Nanobody recognition of a PTS transporter component

The target is the N-acetylmuramic acid-specific EIIBC component of the PTS system from Enterobacteriaceae, possibly a single domain of it.

Target sequence: MDKTAALASDILRGIGGEQNILRLENCMTRVRVEVQDDSQLDIPRLKALPGVSGYVKQGEQHQLIVGPGKAAQVVDAMRVQIAAGGVKPDDAMARTKIRGESEV

Starting nanobody, numbered sequentially along the chain: QVQLVESGGGLVQAGGSLRLSCTASGRTSSIYSMAWFRQAPGKEREFLATVFWSDDSTYYMDSVKGRFTISRDKGKNTVYLQMDSLKPEDTAVYYCTALSLDDGIRHYWGQGTQVTVSS

Here is the predicted structure of the unmutated complex.
């Protein structure tokens, strides 16, 4: 079991899932995320995750401190999990017509 | 909106190689990564590989690691999937996808290209 993939999955759950993400990036030591709804963050759970040494909020950005060289790996794993979870529009059409988006 | 067009599919013998291409157009500045999926008849869609726009890093599922290579043309919004040592079980419709993070998460899909590997 890949520890980085497990941490990425746990962070995704703790920030309210991919649907809650507005921006996702990293610096050398921190996973940085902006979200649509702050109330969906489970900050105590995030701070308790193995590999997370701290949490800081700066403006609208939530930051998880994961240490040098780890932040990019974790964000990449999160991005992979988001990309892998994508639903082709034709498969989703009968289930969801959210926000009245153009279907053409 | 982002449009994706795949090409390069076809019929190939087992052990052979194919190179798929996918070109993105439209609002491409918001693209964060591009990826390949495939779907064989009667099976669920399978994620294969992705490349990230920021640093060209890649990730591969174990089922294709070492045989498939994802890459991009930095001068264009084009991603490639080089498929080597092809097997009959690689027969599927291959889809190019793009992930955008500009205004929340958006997933864009191409129409797919058929790859058929004969024994």
């Amino acid at each position: 079991m890949d520890k980085t993939a497990a941490l990425a999955s746990d962070i995704l759950r703790g920030i309210g899932g991919e649907q809650n993400i507005l921006r996702l990036e990293n610096c050398m030591t921190r996973v940085r995320v902006e979200v649509q709804d702050d109330s969906q963050l489970d900050i105590p759970r995030l701070k308790a995750l193995p590999g997370v040494s701290g949490y800081v909020k700066q403006g609208e950005q939530h930051q998880l401190i994961v240490g040098p060289g780890k932040a990019a790996q974790v964000v990449d794993a999160m991005r992979v999990q988001i990309a892998a979870g994508g639903v082709k529009p034709d498969d989703a059409m009968a289930r969801t017509k959210i926000r009245g988006e153009s279907e053409v | 909106q982002v449009q994706l067009v795949e090409s390069g599919g076809g019929l190939v013998q087992a052990g052979g190689s194919l190179r798929l291409s996918c070109t993105a157009s439209g609002r491409t500045s918001s693209i964060y990564s591009m990826a390949w999926f495939r779907q064989a008849p009667g099976k669920e869609r399978e994620f294969l590989a992705t490349v990230f726009w920021s640093d060209d890093s890649t990730y591969y599922m174990d089922s294709v690691k070492g045989r498939f290579t994802i890459s991009r043309d930095k001068g264009k919004n084009t991603v490639y999937l080089q498929m080597d040592s092809l097997k009959p079980e690689d027969t599927a419709v291959y889809y190019c996808t793009a992930l955008s993070l500009d205004d929340g998460i958006r997933h864009y899909w191409g129409q797919g290209t058929q790859v058929t590997v004969s024994s």

All structures and effects on binding described here are computed, and none has been tested by experiment.

Mutant 1. Changing the nanobody's tyrosine 32 to phenylalanine, leucine 99 to valine and arginine 106 to phenylalanine gives a large predicted gain. In CDR1, Phe32 gives up the tyrosine's hydrogen bond to target Arg79 but lies against both Arg79 and Ile82. In CDR3, the shorter Val99 only grazes target Ile82 and Ala83, and neither residue at 106 makes a lasting contact. The nanobody shifts, and its Ser54 gains a hydrogen bond to Arg79. The individual contributions cannot be separated here. This mutant becomes the parent sequence, the best so far, on which further replacements are made.

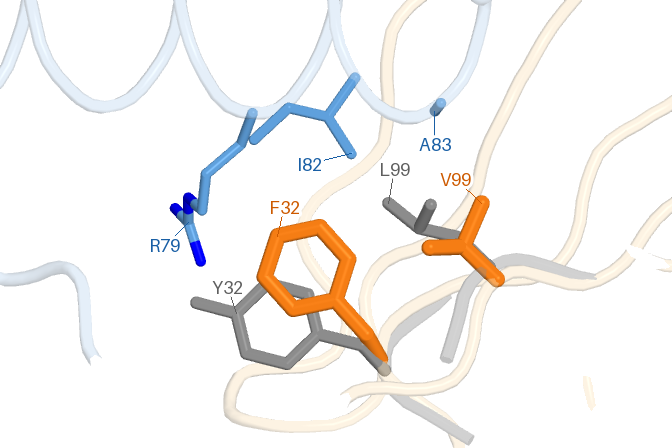
Tyrosine 32 to phenylalanine and leucine 99 to valine near target Arg79, Ile82 and Ala83, with the old binder laid onto the new pose (old side chains gray, new orange, target blue). Here and below, any dashes link polar atoms that lie close in one sampled model; the text goes by what most predictions agree on, which may be fewer bonds.

Mutant 2. With phenylalanine 52 to tryptophan in CDR2, predicted affinity falls sharply. Phe52 rests against the target's helical Arg79, Val80 and Ala83. The indole keeps Arg79 and Val80 but loses Ala83, and the hydrogen bond from Ser54 to Arg79 disappears. The larger ring probably fits this stretch of helix poorly.

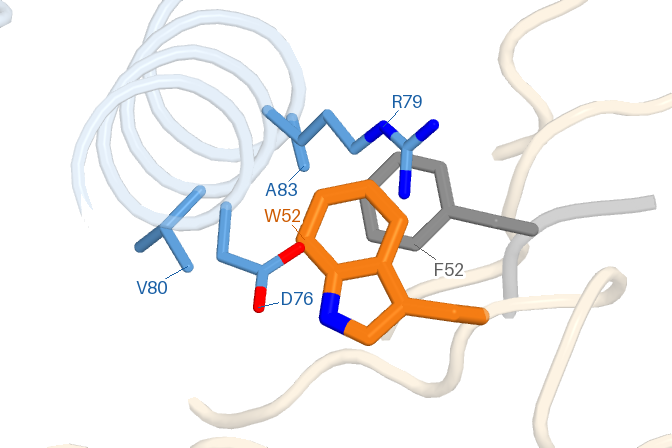
Phenylalanine 52 to tryptophan, with target Asp76, Arg79, Val80 and Ala83.

Mutant 3. Tyrosine 59 to isoleucine, leucine 101 to tryptophan and isoleucine 105 to histidine together make a much poorer predicted binder. In the parent sequence, Tyr59 of CDR2 covers target Val80, while in CDR3 Leu101 meets Leu22 and Ile105 meets Glu18 and Ile82. The mutant cannot be placed reliably on the target. Disturbed nonpolar packing is a plausible cause, but no single replacement can be blamed.

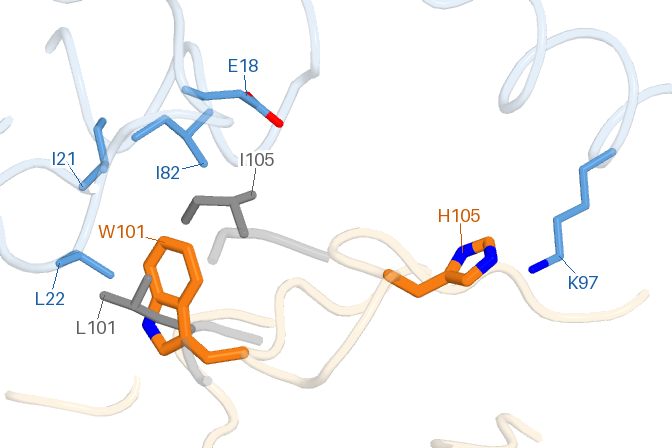
Leucine 101 to tryptophan and isoleucine 105 to histidine, laid onto the earlier design's pose, with target Glu18, Ile21, Leu22, Ile82 and Lys97.

Mutant 4. Aspartate 103 to glycine in CDR3 is predicted to be advantageous. The aspartate only brushes target Leu22 and Gln36, whereas the glycine backbone forms a hydrogen bond to Gln36. Elsewhere, framework Arg45 gains a salt bridge with target Asp91. Shedding a little-used charge and freeing the backbone may help the loop settle. Gly103 enters the parent sequence.

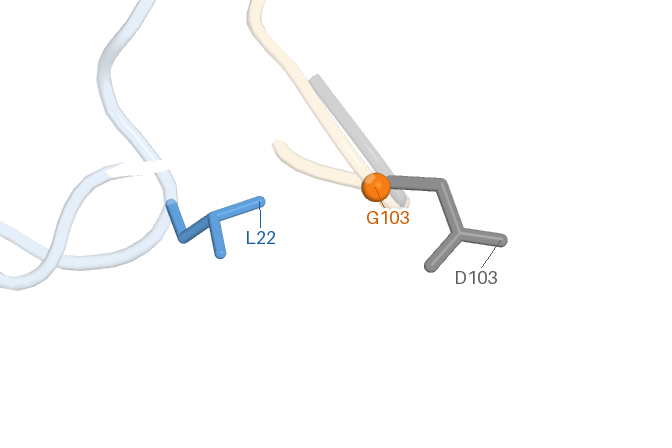
Aspartate 103 to glycine, with target Leu22.

Mutant 5. Isoleucine 105 to leucine ranks higher and is retained. Both isomers lie against target Glu18 and Ile82, but the nanobody's Val99 now also makes firm contact with Ile82. Moving the side-chain branch farther from the backbone may let CDR3 fit more closely around that residue.

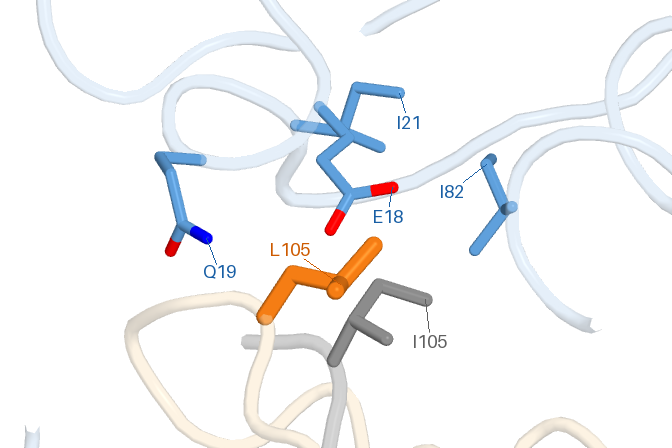
Isoleucine 105 to leucine, with target Glu18, Gln19, Ile21 and Ile82.

Mutant 6. Phenylalanine 52 to aspartate, glycine 103 to isoleucine and phenylalanine 106 to lysine produce a large predicted loss. Asp52 trades the ring's contacts with target Arg79 and Val80 for a salt bridge to Arg79. Ile103 only skims target Gln19 and Gln36, and Lys106 finds no stable partner. The pose shifts and CDR3 gains some contacts, but the nanobody's Ser54, Asp55 and Ser57 all lose their polar bonds to Arg79. The new salt bridge may displace the existing network, although the other replacements could also be responsible.

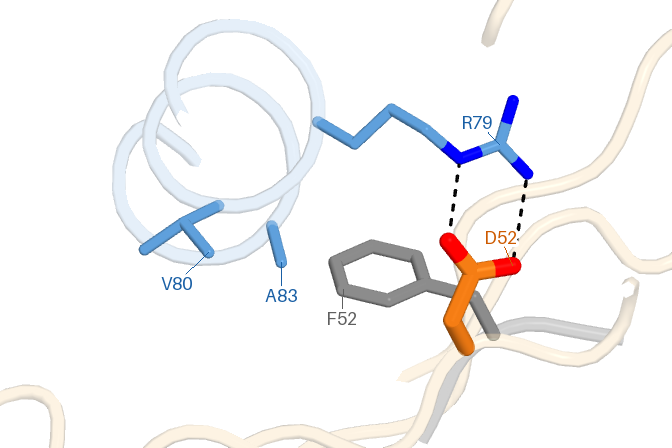
Phenylalanine 52 to aspartate, with target Arg79, Val80 and Ala83.

Mutant 7. Restoring the starting residues with phenylalanine 32 to tyrosine, valine 99 to leucine and phenylalanine 106 to arginine ranks far lower. Position 32 still lies against target Arg79 and position 99 against Ile82, while 106 remains unengaged. Ser54 loses its hydrogen bond to Arg79, but the contacts otherwise say little about the size of the drop.

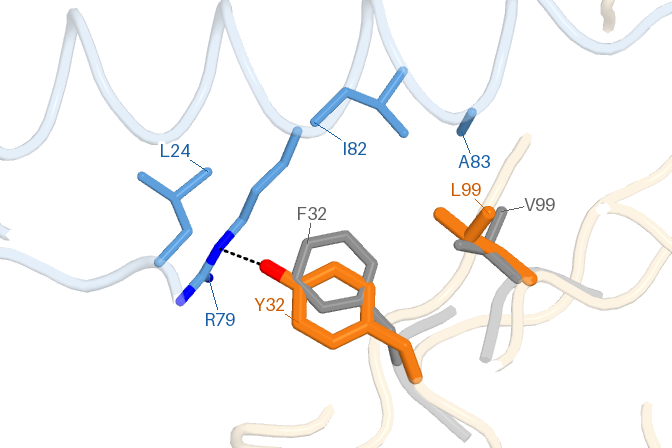
Phenylalanine 32 to tyrosine and valine 99 to leucine, with target Leu24, Arg79, Ile82 and Ala83.

Mutant 8. Phenylalanine 106 to arginine alone leaves predicted affinity about the same. Neither side chain holds on to the target, although the pose shifts and Phe52 picks up target Ala83. The parent sequence keeps Phe106. This result suggests that the large effects in mutants 1 and 7 arise from position 32, position 99 or both.

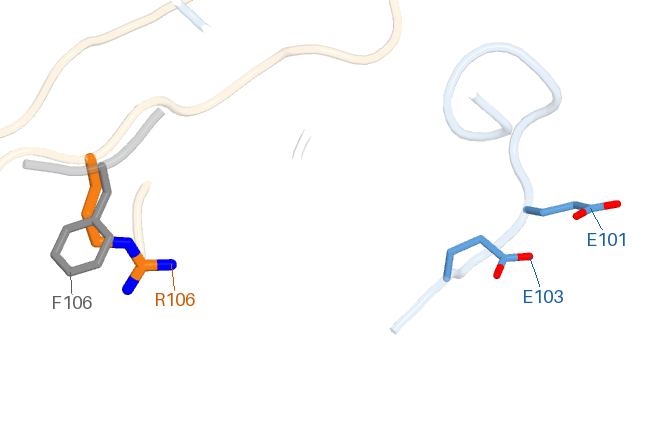
Phenylalanine 106 to arginine, with target Glu101 and Glu103.

Mutant 9. Combining leucine 101 to valine with phenylalanine 106 to arginine yields a better predicted binder. Leu101 only grazes target Ile21, Leu22 and Arg23, whereas Val101 sits against the strand residue Leu22. Arg106 now lies along target Gln19 and forms a hydrogen bond to its backbone. The nanobody's Leu105 gains main-chain hydrogen bonds with target Glu18 and Ile21, and also nestles against Ile21. Since Arg106 alone is neutral, the valine probably allows this closer fit, by itself or together with the arginine. Both are carried forward.

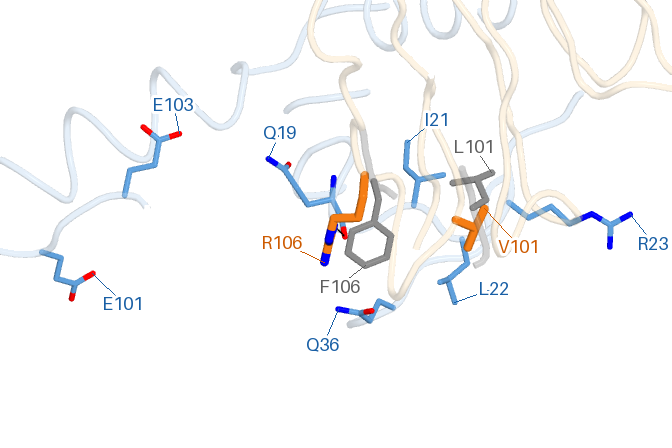
Leucine 101 to valine and phenylalanine 106 to arginine, with target Gln19, Ile21, Leu22, Arg23, Gln36, Glu101 and Glu103.

Mutant 10. Phenylalanine 52 to tyrosine ranks lower. The ring stays against target Arg79 and gains a hydrogen bond to the backbone of Val80, but no longer covers Val80 or Ala83. New contacts from Phe32 to target Leu24 and from Gly103 to Gln36 do not compensate. As with tryptophan, a side chain larger than phenylalanine seems hard to accommodate.

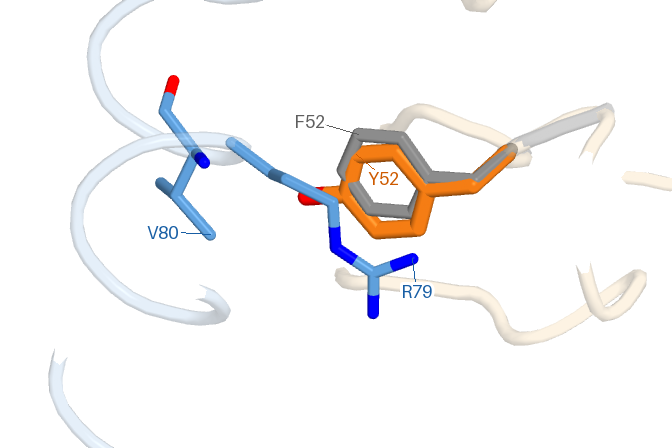
Phenylalanine 52 to tyrosine, with the old binder laid onto the new pose and target Arg79 and Val80.

Mutant 11. Serine 57 to alanine in CDR2 is predicted to be tolerated, with no clear change. The hydrogen bond to target Arg79 goes with the hydroxyl, leaving only a glancing contact. It may be dispensable because Ser54 and Asp55 still engage the arginine. The parent sequence is unchanged.

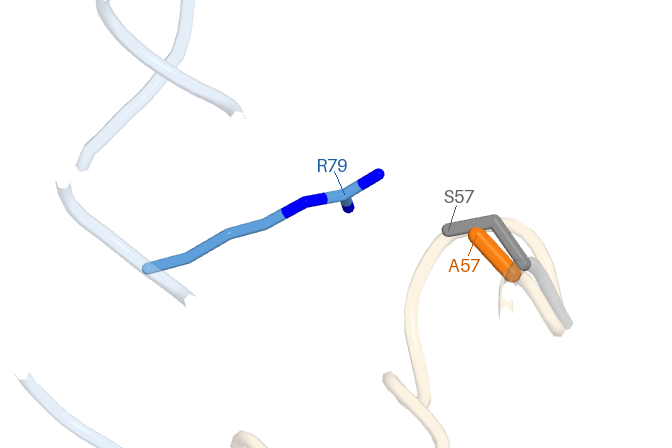
Serine 57 to alanine, with target Arg79.

Mutant 12. Serine 57 to threonine ranks about level with the parent sequence and is not adopted. Although threonine has a hydroxyl, it too only brushes target Arg79, further evidence that this hydrogen bond contributes little.

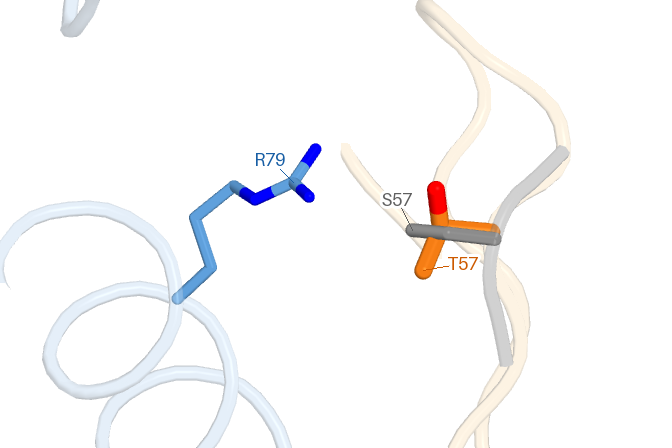
Serine 57 to threonine, with target Arg79.

Mutant 13. Phenylalanine 52 to asparagine brings neither a predicted gain nor a loss. Asn52 keeps contact with target Arg79 but gives up Val80 and Ala83. Ser54 and Ser57 lose their hydrogen bonds to Arg79, and Asp55 comes near the like-charged target Asp76, while Phe32 gains Leu24. The contacts do not explain why this costs so little. Phe52 stays, but neither its ring nor the Ser54 bond appears essential, so excess bulk is the likelier problem with tryptophan and tyrosine.

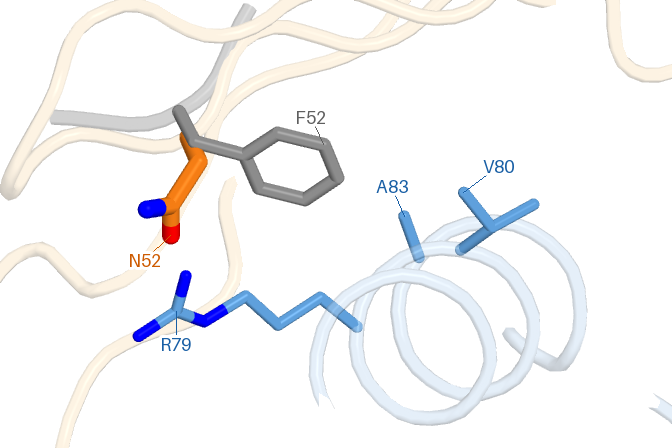
Phenylalanine 52 to asparagine, with target Arg79, Val80 and Ala83.

Mutant 14. Predicted affinity falls with glycine 104 to serine in CDR3. The glycine lies lightly against target Glu18, Gln19, Ile21, Leu22 and Gln36, of which serine retains only Gln19 and Gln36. Neighboring Leu105 loses its main-chain hydrogen bonds to Glu18 and Ile21 and its packing against Ile21, although His107 gains contact with Glu18. Even a small side chain seems to disturb the loop's close approach.

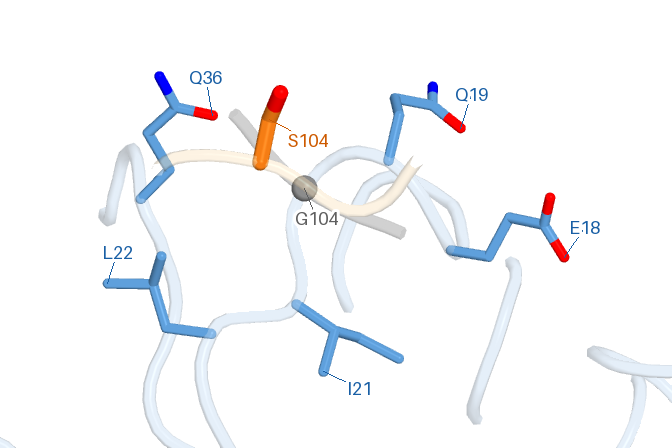
Glycine 104 to serine, with target Glu18, Gln19, Ile21, Leu22 and Gln36.

Mutant 15. Threonine 50 to arginine, tyrosine 59 to valine and valine 101 to threonine are predicted to be severely damaging as a set. The original side chains meet target Ala83, Val80 and Leu22, respectively, and the mutant has no dependable modeled arrangement. A long charged residue in CDR2, a smaller cover for Val80 and a hydroxyl beside Leu22 could each suit these nonpolar partners poorly.

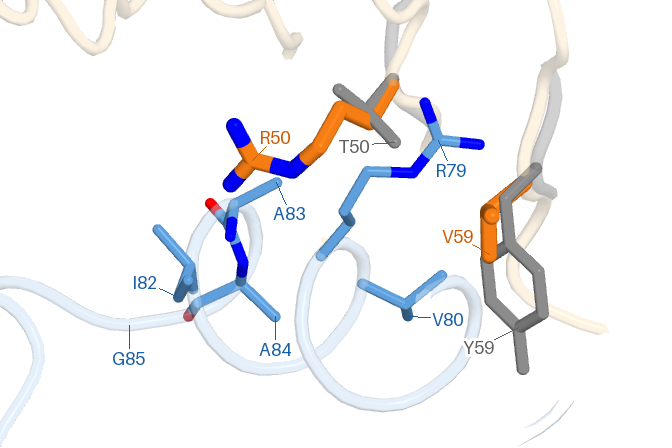
Tyrosine 59 to valine and threonine 50 to arginine, laid onto the earlier design's pose, with target Arg79, Val80, Ile82, Ala83, Ala84 and Gly85.

Mutant 16. Glycine 104 to leucine makes a far poorer predicted binder. Leu104 retains only a faint contact with target Gln36, and Leu105 loses the same interactions with Glu18 and Ile21 as in mutant 14. The penalty grows from serine to leucine, which suggests a lack of room, perhaps compounded by a backbone conformation that favors glycine.

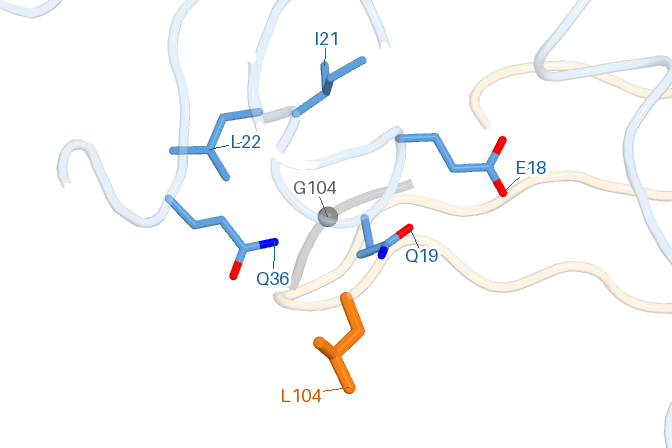
Glycine 104 to leucine, with target Glu18, Gln19, Ile21, Leu22 and Gln36.

Mutant 17. A large predicted loss follows threonine 50 to lysine, serine 54 to alanine and tyrosine 59 to histidine. In the parent sequence these CDR2 residues contact target Ala83, Arg79 and Val80, respectively. The mutant's placement is too uncertain for new contacts to be assigned. Like mutant 15, it puts a positive charge at 50 and removes Tyr59, so either could be at fault.

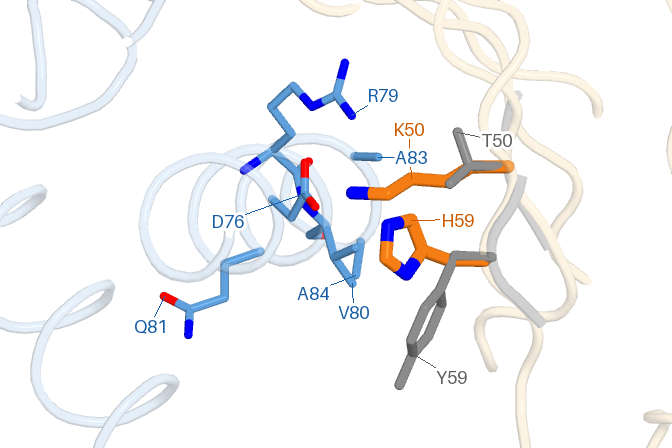
Threonine 50 to lysine and tyrosine 59 to histidine, laid onto the earlier design's pose, with target Asp76, Arg79, Val80, Gln81, Ala83 and Ala84.

Mutant 18. Serine 54 to aspartate, aspartate 55 to glutamate and leucine 105 to arginine rank far below the parent sequence. Ser54 and Asp55 normally bond to target Arg79, while Leu105 fits against Glu18, Ile21 and Ile82. No credible complex emerges for the mutant. A charge beside the isoleucines may be costly, as may rearranging the partners of Arg79, but the effects cannot be separated.

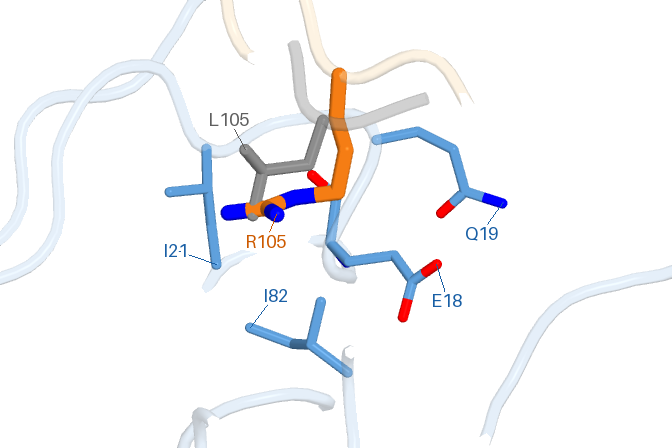
Leucine 105 to arginine, laid onto the earlier design's pose, with target Glu18, Gln19, Ile21 and Ile82.

The best design overall is mutant 9, a far better predicted binder than the starting nanobody, with a confidently modeled interface. It differs from the start by Phe32, Val99, Val101, Gly103 and Leu105, with position 106 back at arginine.

Final sequence: QVQLVESGGGLVQAGGSLRLSCTASGRTSSIFSMAWFRQAPGKEREFLATVFWSDDSTYYMDSVKGRFTISRDKGKNTVYLQMDSLKPEDTAVYYCTAVSVDGGLRHYWGQGTQVTVSS

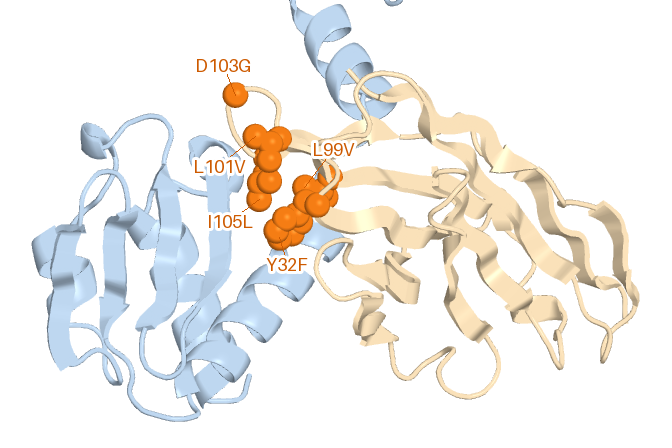
The final complex, with the target pale blue, the nanobody pale orange and the side chains that differ from the start as orange spheres.

The predictions favor a largely nonpolar grip on the target helix from Arg79 to Ala84. The nanobody's Phe32 and Val99, supported as a pair, meet Ile82 alongside Leu105, while Thr50, Phe52 and Tyr59 cover Val80 and Ala83. Ser54, Asp55 and Ser57 supply polar partners for Arg79, though the serine bonds appear dispensable. The framework, whose importance is untested, adds Phe37 and Phe47 against target Ala84, Tyr95 and Trp109 along Val87 to Pro89, and Arg45 opposite Asp91.

Around target Glu18 to Leu22, the models prefer a compact CDR3, with valine at 101, glycine at 103 and 104, and leucine at 105. This arrangement lets the main chain bond to Glu18 and Ile21 and lets Arg106 reach Gln19. The clearest things to avoid are a side chain at 104 and a ring larger than phenylalanine at 52. Charges at 50, 52 or 105 and the removal of Tyr59 are also disfavored, though only on the evidence of combined replacements.